# A nanobody interface on a GIY-YIG domain protein

## The starting complex

The starting design was a nanobody whose three binding loops lay against a GIY-YIG domain-containing protein from the Patescibacteria group. All structures and outcomes described here were computed by a structural model and, although plausible, remain unverified by measurement.

Target sequence: MYYVYIIKLSNNLLYTGRSDNLTRRMLEHNRGKVKATKNYRPIKLIYYEAFCVKLDTIRREKYLKTTQGKRMIKLMLKESIK

Starting nanobody: QVQLVESGGGLAQAGGSLRLSCAASGRPVSSLIIAWFRQPPGKEREFVAAGNFGGGDTYYADSVKGRFTISRDNAKNTVYLQMNSLKPEDTAVYYCAATLWIGATEPEEFDYWGQGTQVTVSS

Predicted structure:
């Protein structure tokens, strides 16, 4: 399975990423192994989607990083991103 | 809801300075990515500078690097753009924009926008 995910950072900012191993990726974030998020630890996983095919996951991540995708996330995860 | 209000625009001479302000409400600036964009006459909106004020970096377009500085005042919930060594090509409407996502630099990645403030630099 391939995952696209959203994490909430220690300062309540958000990060969207991809992984084929979600548990390992969350540990990498919290251990400071991910440059983009190392200064905002601890992180909290607030949402993920799973796909059987990697290319579908890549396309989904790209969409979620657009204005339209972010608007969808803000409506869907209204309480989570407070 | 996040609301952004720009101020500090106006007329400047080449080589002069201006400081723009972006007052935010609804969320602390420490929990926002705040960027300045500008739209020159007849052109598309372009990135100027961004700040990740939760302990992250500041980023600048190459055309303004070394001349412009982004900063913040958490007590006033306000972000500033200090513009030094102004050039006529800096003439534009300047917009303050915000998002919740780190790493944003393109206009389509920002969810909240101010109304803009005009900066005019005469030769």
């Amino acid at each position: 399975m391939y995952y696209v995910y959203i994490i909430k950072l220690s300062n309540n900012l958000l990060y969207t990423g991809r992984s084929d191993n979600l548990t390992r990726r969350m540990l990498e974030h919290n251990r400071g192994k991910v440059k983009a998020t190392k200064n905002y630890r601890p992180i909290k996983l607030i949402y993920y989607e799973a796909f059987c095919v990697k290319l579908d996951t890549i396309r989904r991540e790209k969409y979620l990083k657009t204005t339209q995708g972010k608007r969808m996330i803000k409506l869907m995860l209204k309480e989570s991103i407070k | 809801q996040v609301q952004l209000v720009e101020s500090g625009g106006g007329l400047a001479q080449a080589g002069g300075s201006l400081r723009l302000s972006c007052a935010a409400s609804g969320r602390p600036v420490s929990s926002l990515i705040i960027a300045w964009f500008r739209q020159p006459p007849g052109k598309e909106r372009e990135f100027v500078a961004a700040g990740n004020f939760g302990g992250g970096d500041t980023y600048y377009a190459d055309s303004v690097k070394g001349r412009f500085t982004i900063s913040r005042d958490n007590a006033k919930n306000t972000v500033y753009l200090q513009m030094n060594s102004l050039k006529p090509e800096d003439t534009a409407v300047y917009y303050c924009a915000a998002t919740l996502w780190i790493g944003a630099t393109e206009p389509e990645e920002f969810d909240y926008w101010g109304q803009g403030t005009q900066v005019t630099v005469s030769s």

Residues are numbered sequentially along each chain, without an antibody numbering scheme. In CDR3, binder Leu100 and Ile102 formed backbone hydrogen bonds with Leu14 in a target strand, while Trp101 bridged that strand and a helix. Binder Glu108, Glu109 and Asp111 met the helix at target Thr67, Lys70 and Lys74, respectively. In CDR1, Arg27 and Ser31 hydrogen-bonded to the backbone of target Asn12 and Asn11, and in CDR2, Asn52 engaged target Tyr40.

Each step made several replacements in the parent, meaning the best design up to that point.

## The Asn11 turn and the adjoining strand

Step 1 changed arginine 27 to tyrosine, glycine 54 to tyrosine and tyrosine 112 to glutamate. The predicted result was a large setback, and the complex could not be modelled reliably. Arg27 had bonded to the backbone of target Asn12, which a stiffer ring might not reach, and a bulky residue at 54 may have crowded target Asn11 and Tyr40. Tyr112 had only grazed target Lys74.

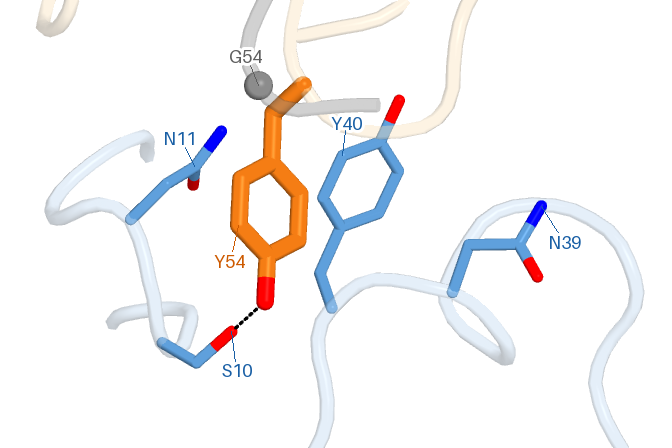
Glycine 54 to tyrosine beside target Asn11, Asn39 and Tyr40, with the old side chain gray, the new one orange and target residues blue. The close-ups each come from a single predicted structure, whose polar contacts are dashed; only those that persist from model to model count as bonds in the text.

In step 2, changing arginine 27 to histidine, glycine 54 to leucine and aspartate 111 to glycine was predicted to hinder binding severely. Again no dependable arrangement emerged. The step repeated the shortening or stiffening at 27 and the added bulk at 54, and also removed the side chain that had paired with target Lys74. Their effects could not be separated.

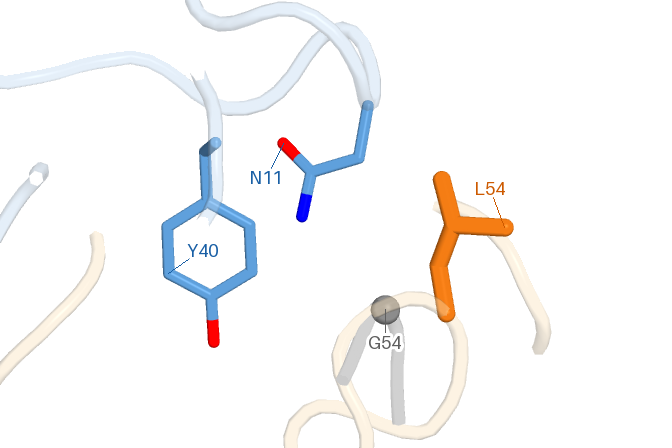
Glycine 54 to leucine near target Asn11 and Tyr40.

Step 3 introduced serine 31 to threonine and leucine 100 to glutamate. Predicted affinity worsened sharply, leaving the binder's placement uncertain. Leu100 had rested on target Leu14, a nonpolar partner that would offer a carboxylate little in return for shedding water. Threonine retained a hydroxyl, but its methyl group may have disturbed the bond to target Asn11.

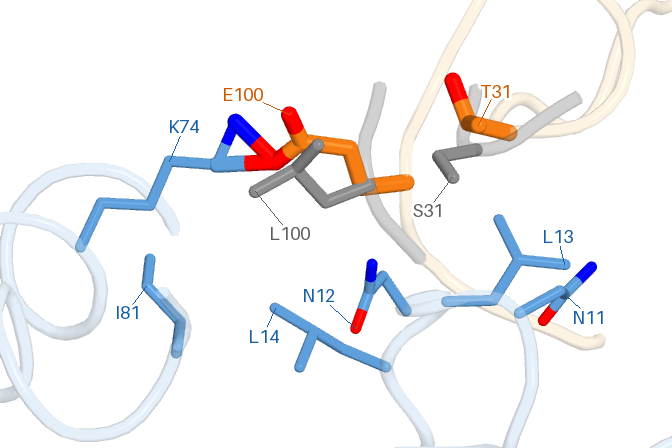
Leucine 100 to glutamate and serine 31 to threonine, with target Asn11, Leu14 and Lys74.

The step 4 variant carried serine 31 to valine, isoleucine 33 to leucine and tryptophan 101 to aspartate. It was predicted to bind far less tightly than the parent, with no trustworthy binding geometry. Trp101 had covered target Leu14, Tyr15, Lys70, Ile73 and Lys74 and bonded to Thr16, a surface that aspartate was probably too small to span. Valine also lacked the hydroxyl of Ser31, and leucine reshaped the side chain that had met target Leu13.

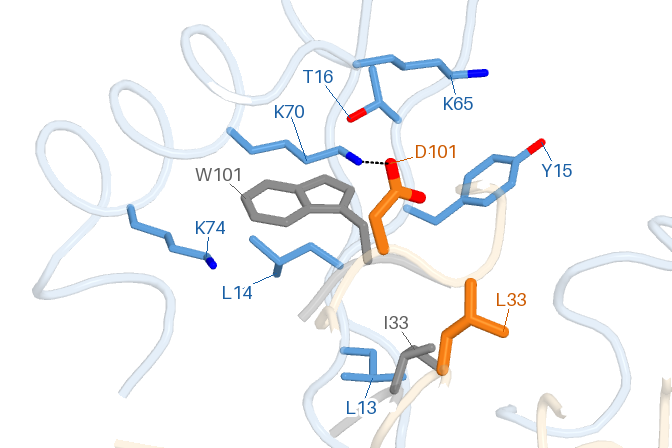
Tryptophan 101 to aspartate and isoleucine 33 to leucine, with target Leu13, Tyr15, Thr16 and Lys70.

Step 5 combined serine 30 to asparagine, serine 31 to threonine and asparagine 52 to alanine. If tested, it would be expected to fall far behind the parent. No reliable complex was obtained, but alanine could not have supplied the hydrogen bond from Asn52 to target Tyr40. The other replacements both lay beside target Asn11, where Ser30 had made only slight contact.

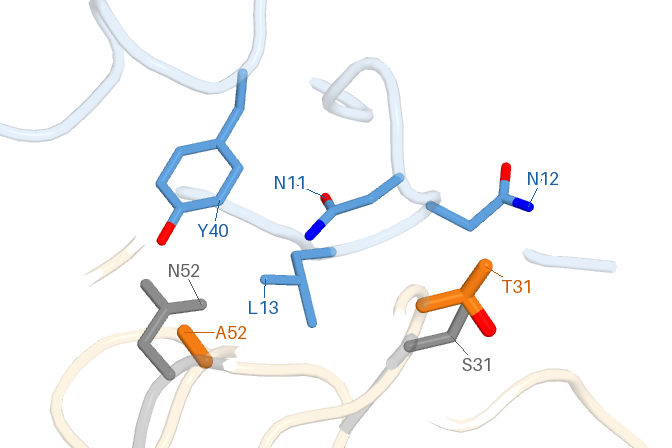
Serine 31 to threonine and asparagine 52 to alanine near target Asn11 and Tyr40.

Step 6 changed serine 31 to asparagine, glycine 54 to isoleucine, glycine 56 to arginine and tryptophan 101 to leucine. The computed consequence was greatly weakened binding, without a well-defined complex. Leucine was hydrophobic but lacked both the breadth of tryptophan and its donor for target Thr16. The larger residues elsewhere may have crowded target Asn11 and Tyr40.

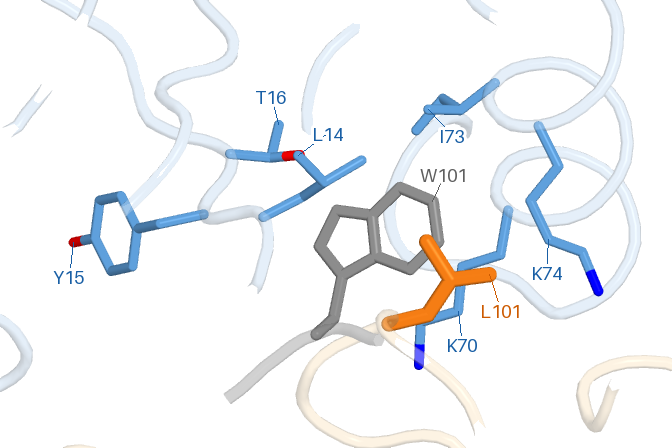
Tryptophan 101 to leucine among target Leu14, Tyr15, Thr16 and Ile73.

## The helix bearing Lys70 and Lys74

Step 7 changed threonine 99 to aspartate and aspartate 111 to leucine. The pair was a predicted improvement and became the parent. Whereas Thr99 had scarcely reached target Lys70, Asp99 lay against it and formed a salt bridge. Leu111 gave up the bridge to target Lys74 and packed against both lysines, whose long aliphatic stems can suit a nonpolar neighbour. This exchange apparently outweighed the loss of packing between binder Leu100 and target Leu14, and between binder Trp101 and target Lys74.

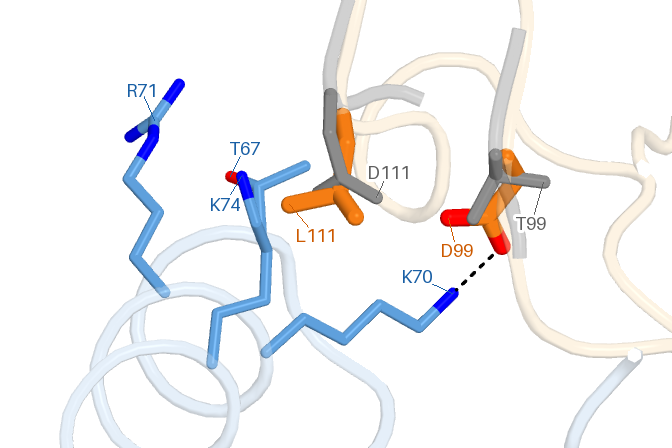
Aspartate 111 to leucine and threonine 99 to aspartate beside target Lys70 and Lys74.

In step 8, serine 31 to glycine, leucine 100 to phenylalanine, glutamate 109 to aspartate and leucine 111 to threonine together were predicted to impair binding greatly. The model found no convincing placement. Glycine removed the hydroxyl that had bonded to target Asn11, and threonine offered the lysine stems less surface than leucine. Leu100, by then against target Lys74, became bulkier, while Glu109 had bonded to target Lys70 only through its backbone.

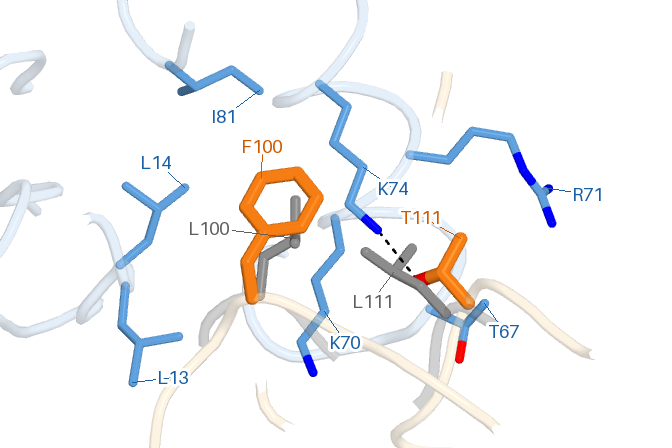
Leucine 100 to phenylalanine and leucine 111 to threonine, with target Leu14, Lys70 and Lys74.

## CDR1 and the surface around Leu13

Step 9 introduced serine 30 to tyrosine, isoleucine 33 to tryptophan and phenylalanine 110 to tyrosine. Predicted affinity improved, and all three were carried forward. Tyr30 gained a backbone hydrogen bond to target Asn11, but Trp33 only brushed target Leu13, on which isoleucine had packed, and Tyr40. Position 110 remained marginal to target Thr67. Binder Asp57 and Ile102 gained packing on target Tyr40, while Glu108 lost its backbone pairing with target Thr67. The benefit may therefore have come from a resettling of the loops.

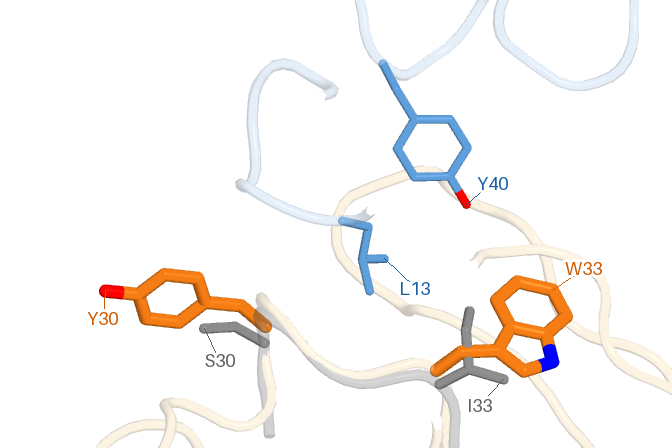
Isoleucine 33 to tryptophan and serine 30 to tyrosine, with target Leu13 and Tyr40.

The step 10 variant, with arginine 27 to lysine, leucine 32 to glycine and isoleucine 102 to leucine, was predicted to bind much less tightly than the parent. Lys27 kept the charge but lost the bond to target Asn12, and Leu102 no longer packed on target Tyr15. Position 32 remained peripheral, although glycine may have loosened CDR1, where Tyr30 released target Asn11. New bonds to target Thr67 evidently did not compensate.

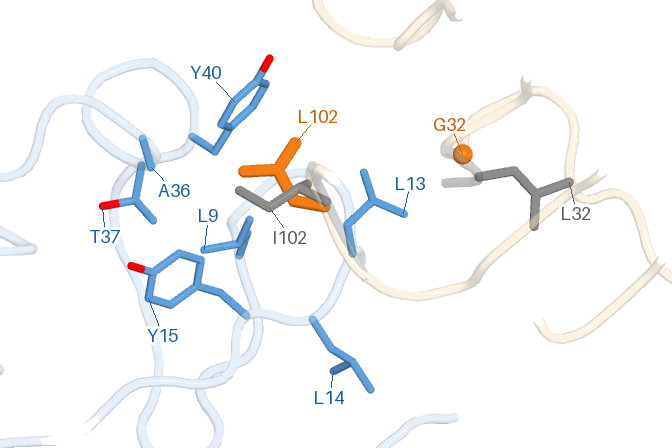
Isoleucine 102 to leucine and leucine 32 to glycine among target Leu9, Leu13, Tyr15 and Tyr40.

Step 11 paired serine 31 to isoleucine with leucine 100 to phenylalanine. This design would be expected to trail the parent by a wide margin. Phe100 preserved leucine's contacts, whereas Ile31 lost the hydrogen bond to target Asn11. Bonds from binder Arg27, Tyr30 and Asp57 also disappeared, suggesting that the small serine had supported a wider polar network.

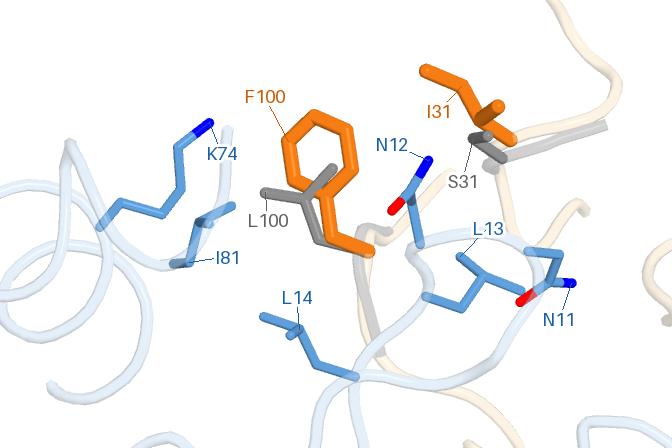
Leucine 100 to phenylalanine and serine 31 to isoleucine, with target Asn11, Leu14 and Lys74.

## CDR3 along the strand

Step 12 changed leucine 100 to methionine, tryptophan 101 to glutamate and glutamate 109 to glutamine. The modelled consequence was much weaker binding. Glu101 bonded to target Thr16 and reached Lys65, but abandoned Lys70 and Ile73. Met100 moved from target Lys74 to Leu14 and Ile81, and Gln109 kept the backbone bond to target Lys70. Added polar contact thus seemed a poor substitute for a broad ring spanning strand and helix.

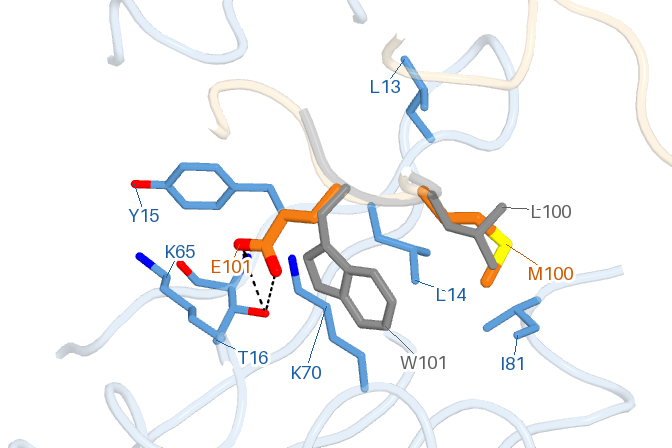
Tryptophan 101 to glutamate and leucine 100 to methionine, with target Leu14, Thr16, Lys65 and Ile81.

Step 13 combined leucine 32 to phenylalanine, tryptophan 33 to arginine and isoleucine 102 to lysine. The prediction was a setback, though a more moderate one. Lys102 lost packing on target Leu13 and Tyr15 but lay against Ala36 and bonded to its backbone, perhaps offsetting part of the cost. Phe32 and Arg33 merely grazed target Leu13.

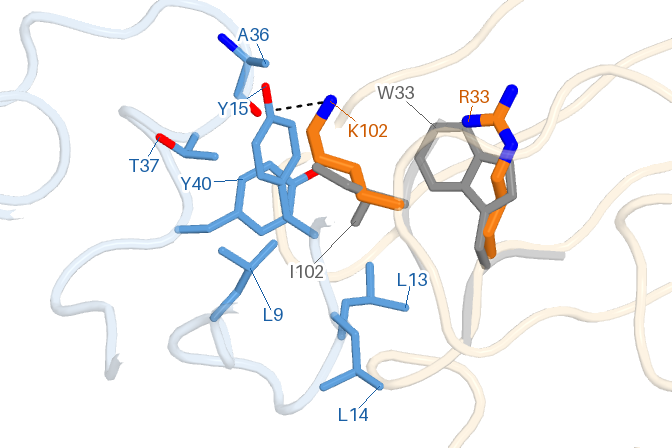
Isoleucine 102 to lysine and tryptophan 33 to arginine, with target Leu13, Tyr15, Ala36 and Tyr40.

In step 14, changing tyrosine 30 to phenylalanine, aspartate 99 to phenylalanine, isoleucine 102 to valine and leucine 111 to phenylalanine was predicted to hinder binding strongly. Phe99 could not form the salt bridge to target Lys70, and the shorter Val102 lost packing on target Leu9, Tyr15 and Tyr40. These losses were plausible causes, since Phe30 kept its backbone bond and Phe111 still lay along the target helix, although binder Glu109 also released target Lys70.

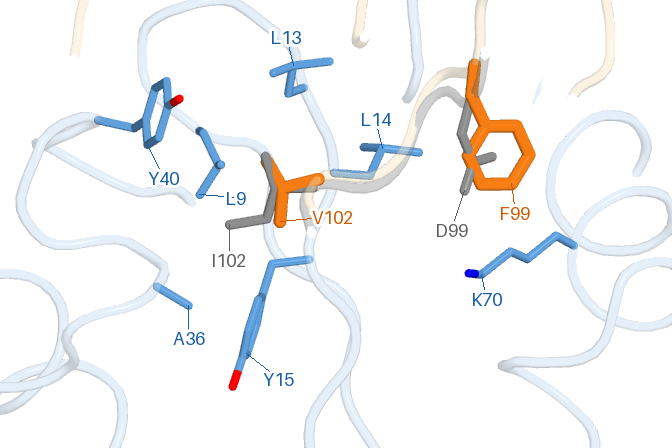
Isoleucine 102 to valine and aspartate 99 to phenylalanine, with target Leu9, Leu13, Tyr15 and Lys70.

## The loop periphery and the Tyr15 pocket

Step 15 introduced proline 28 to threonine, isoleucine 34 to methionine, threonine 58 to leucine and threonine 105 to arginine. Predicted affinity improved, and this variant became the parent. None of these positions made lasting contact with the target before or after. Binder Leu111 shifted from target Thr67 to Lys74, and Asn52 ceased packing on target Tyr40, but the contacts did not explain the gain.

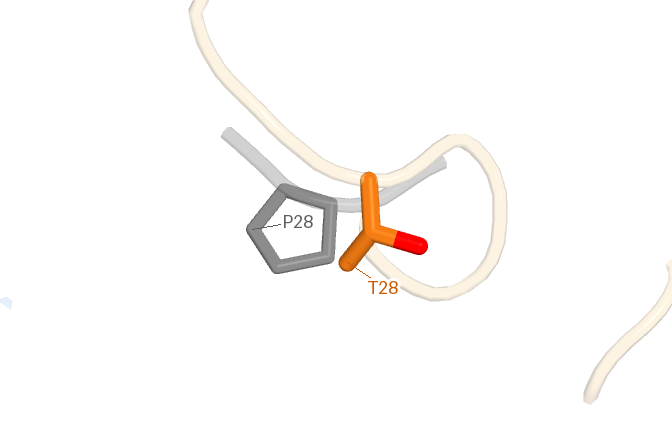
Proline 28 to threonine, with no target residue close enough to be drawn.

The step 16 variant, with arginine 27 to threonine and isoleucine 102 to threonine, was predicted to bind far less tightly than the parent. Thr27 lost the bond to target Asn12, and Thr102 lost packing on target Tyr40. Binder Tyr30 and Ser31 released target Asn11, and Gly55 released target Asn39. Despite a new bond from binder Tyr110 to target Thr67, the shorter side chains appeared to loosen the CDR1 and CDR2 edge.

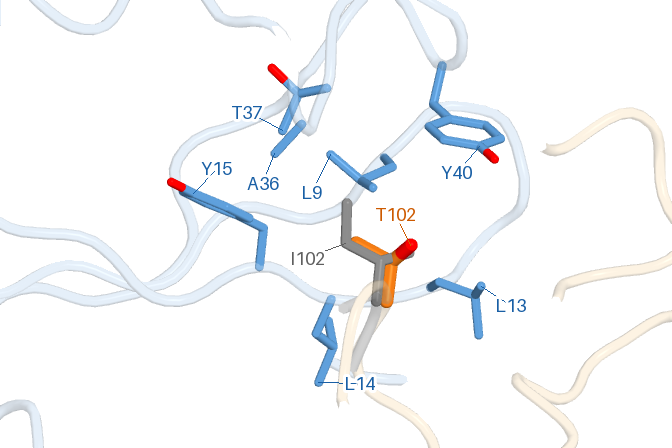
Isoleucine 102 to threonine among target Leu9, Leu13, Tyr15 and Tyr40.

## What the target favors

The best design was that of step 15, which also carried the replacements of steps 7 and 9. Its interface was modelled with confidence, and its predicted binding was far better than that of the starting design.

Final nanobody: QVQLVESGGGLAQAGGSLRLSCAASGRTVYSLWMAWFRQPPGKEREFVAAGNFGGGDLYYADSVKGRFTISRDNAKNTVYLQMNSLKPEDTAVYYCAADLWIGAREPEEYLYWGQGTQVTVSS

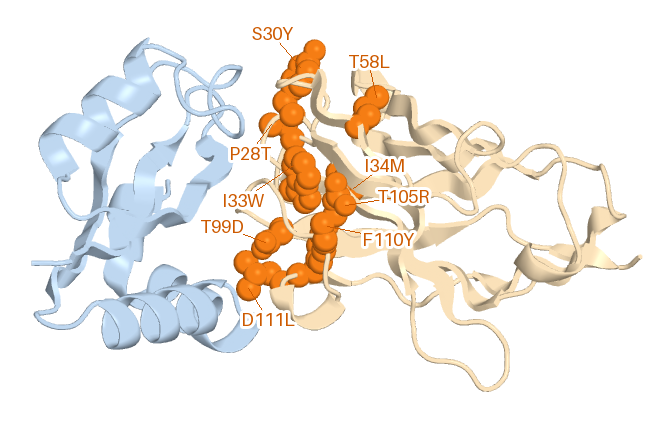
The final complex, with the target pale blue, the binder pale orange and side chains that differ from the start as orange spheres.

The predictions favored a CDR3 paired through its backbone with target Leu14. It carried leucine at 100, a broad tryptophan at 101 spanning strand and helix, and isoleucine at 102 among target Leu9, Leu13, Tyr15 and Tyr40. On the target helix, they favored an acid at binder position 99 for Lys70, together with leucine at 111 against the stems of Lys70 and Lys74. At the polar edge, they favored a long arginine at 27 and a small serine at 31 for the backbone of target Asn12 and Asn11. Binder Asn52, Gly55 and Asp57 completed this edge with bonds to target Asn11, Asn39 and Tyr40, respectively.

The predictions disfavored designs that replaced binder Arg27, Ser31, Leu100, Trp101 or Ile102, even conservatively, or that added bulk at Gly54. Because no replacement was tried alone, these preferences remain inferences from combinations.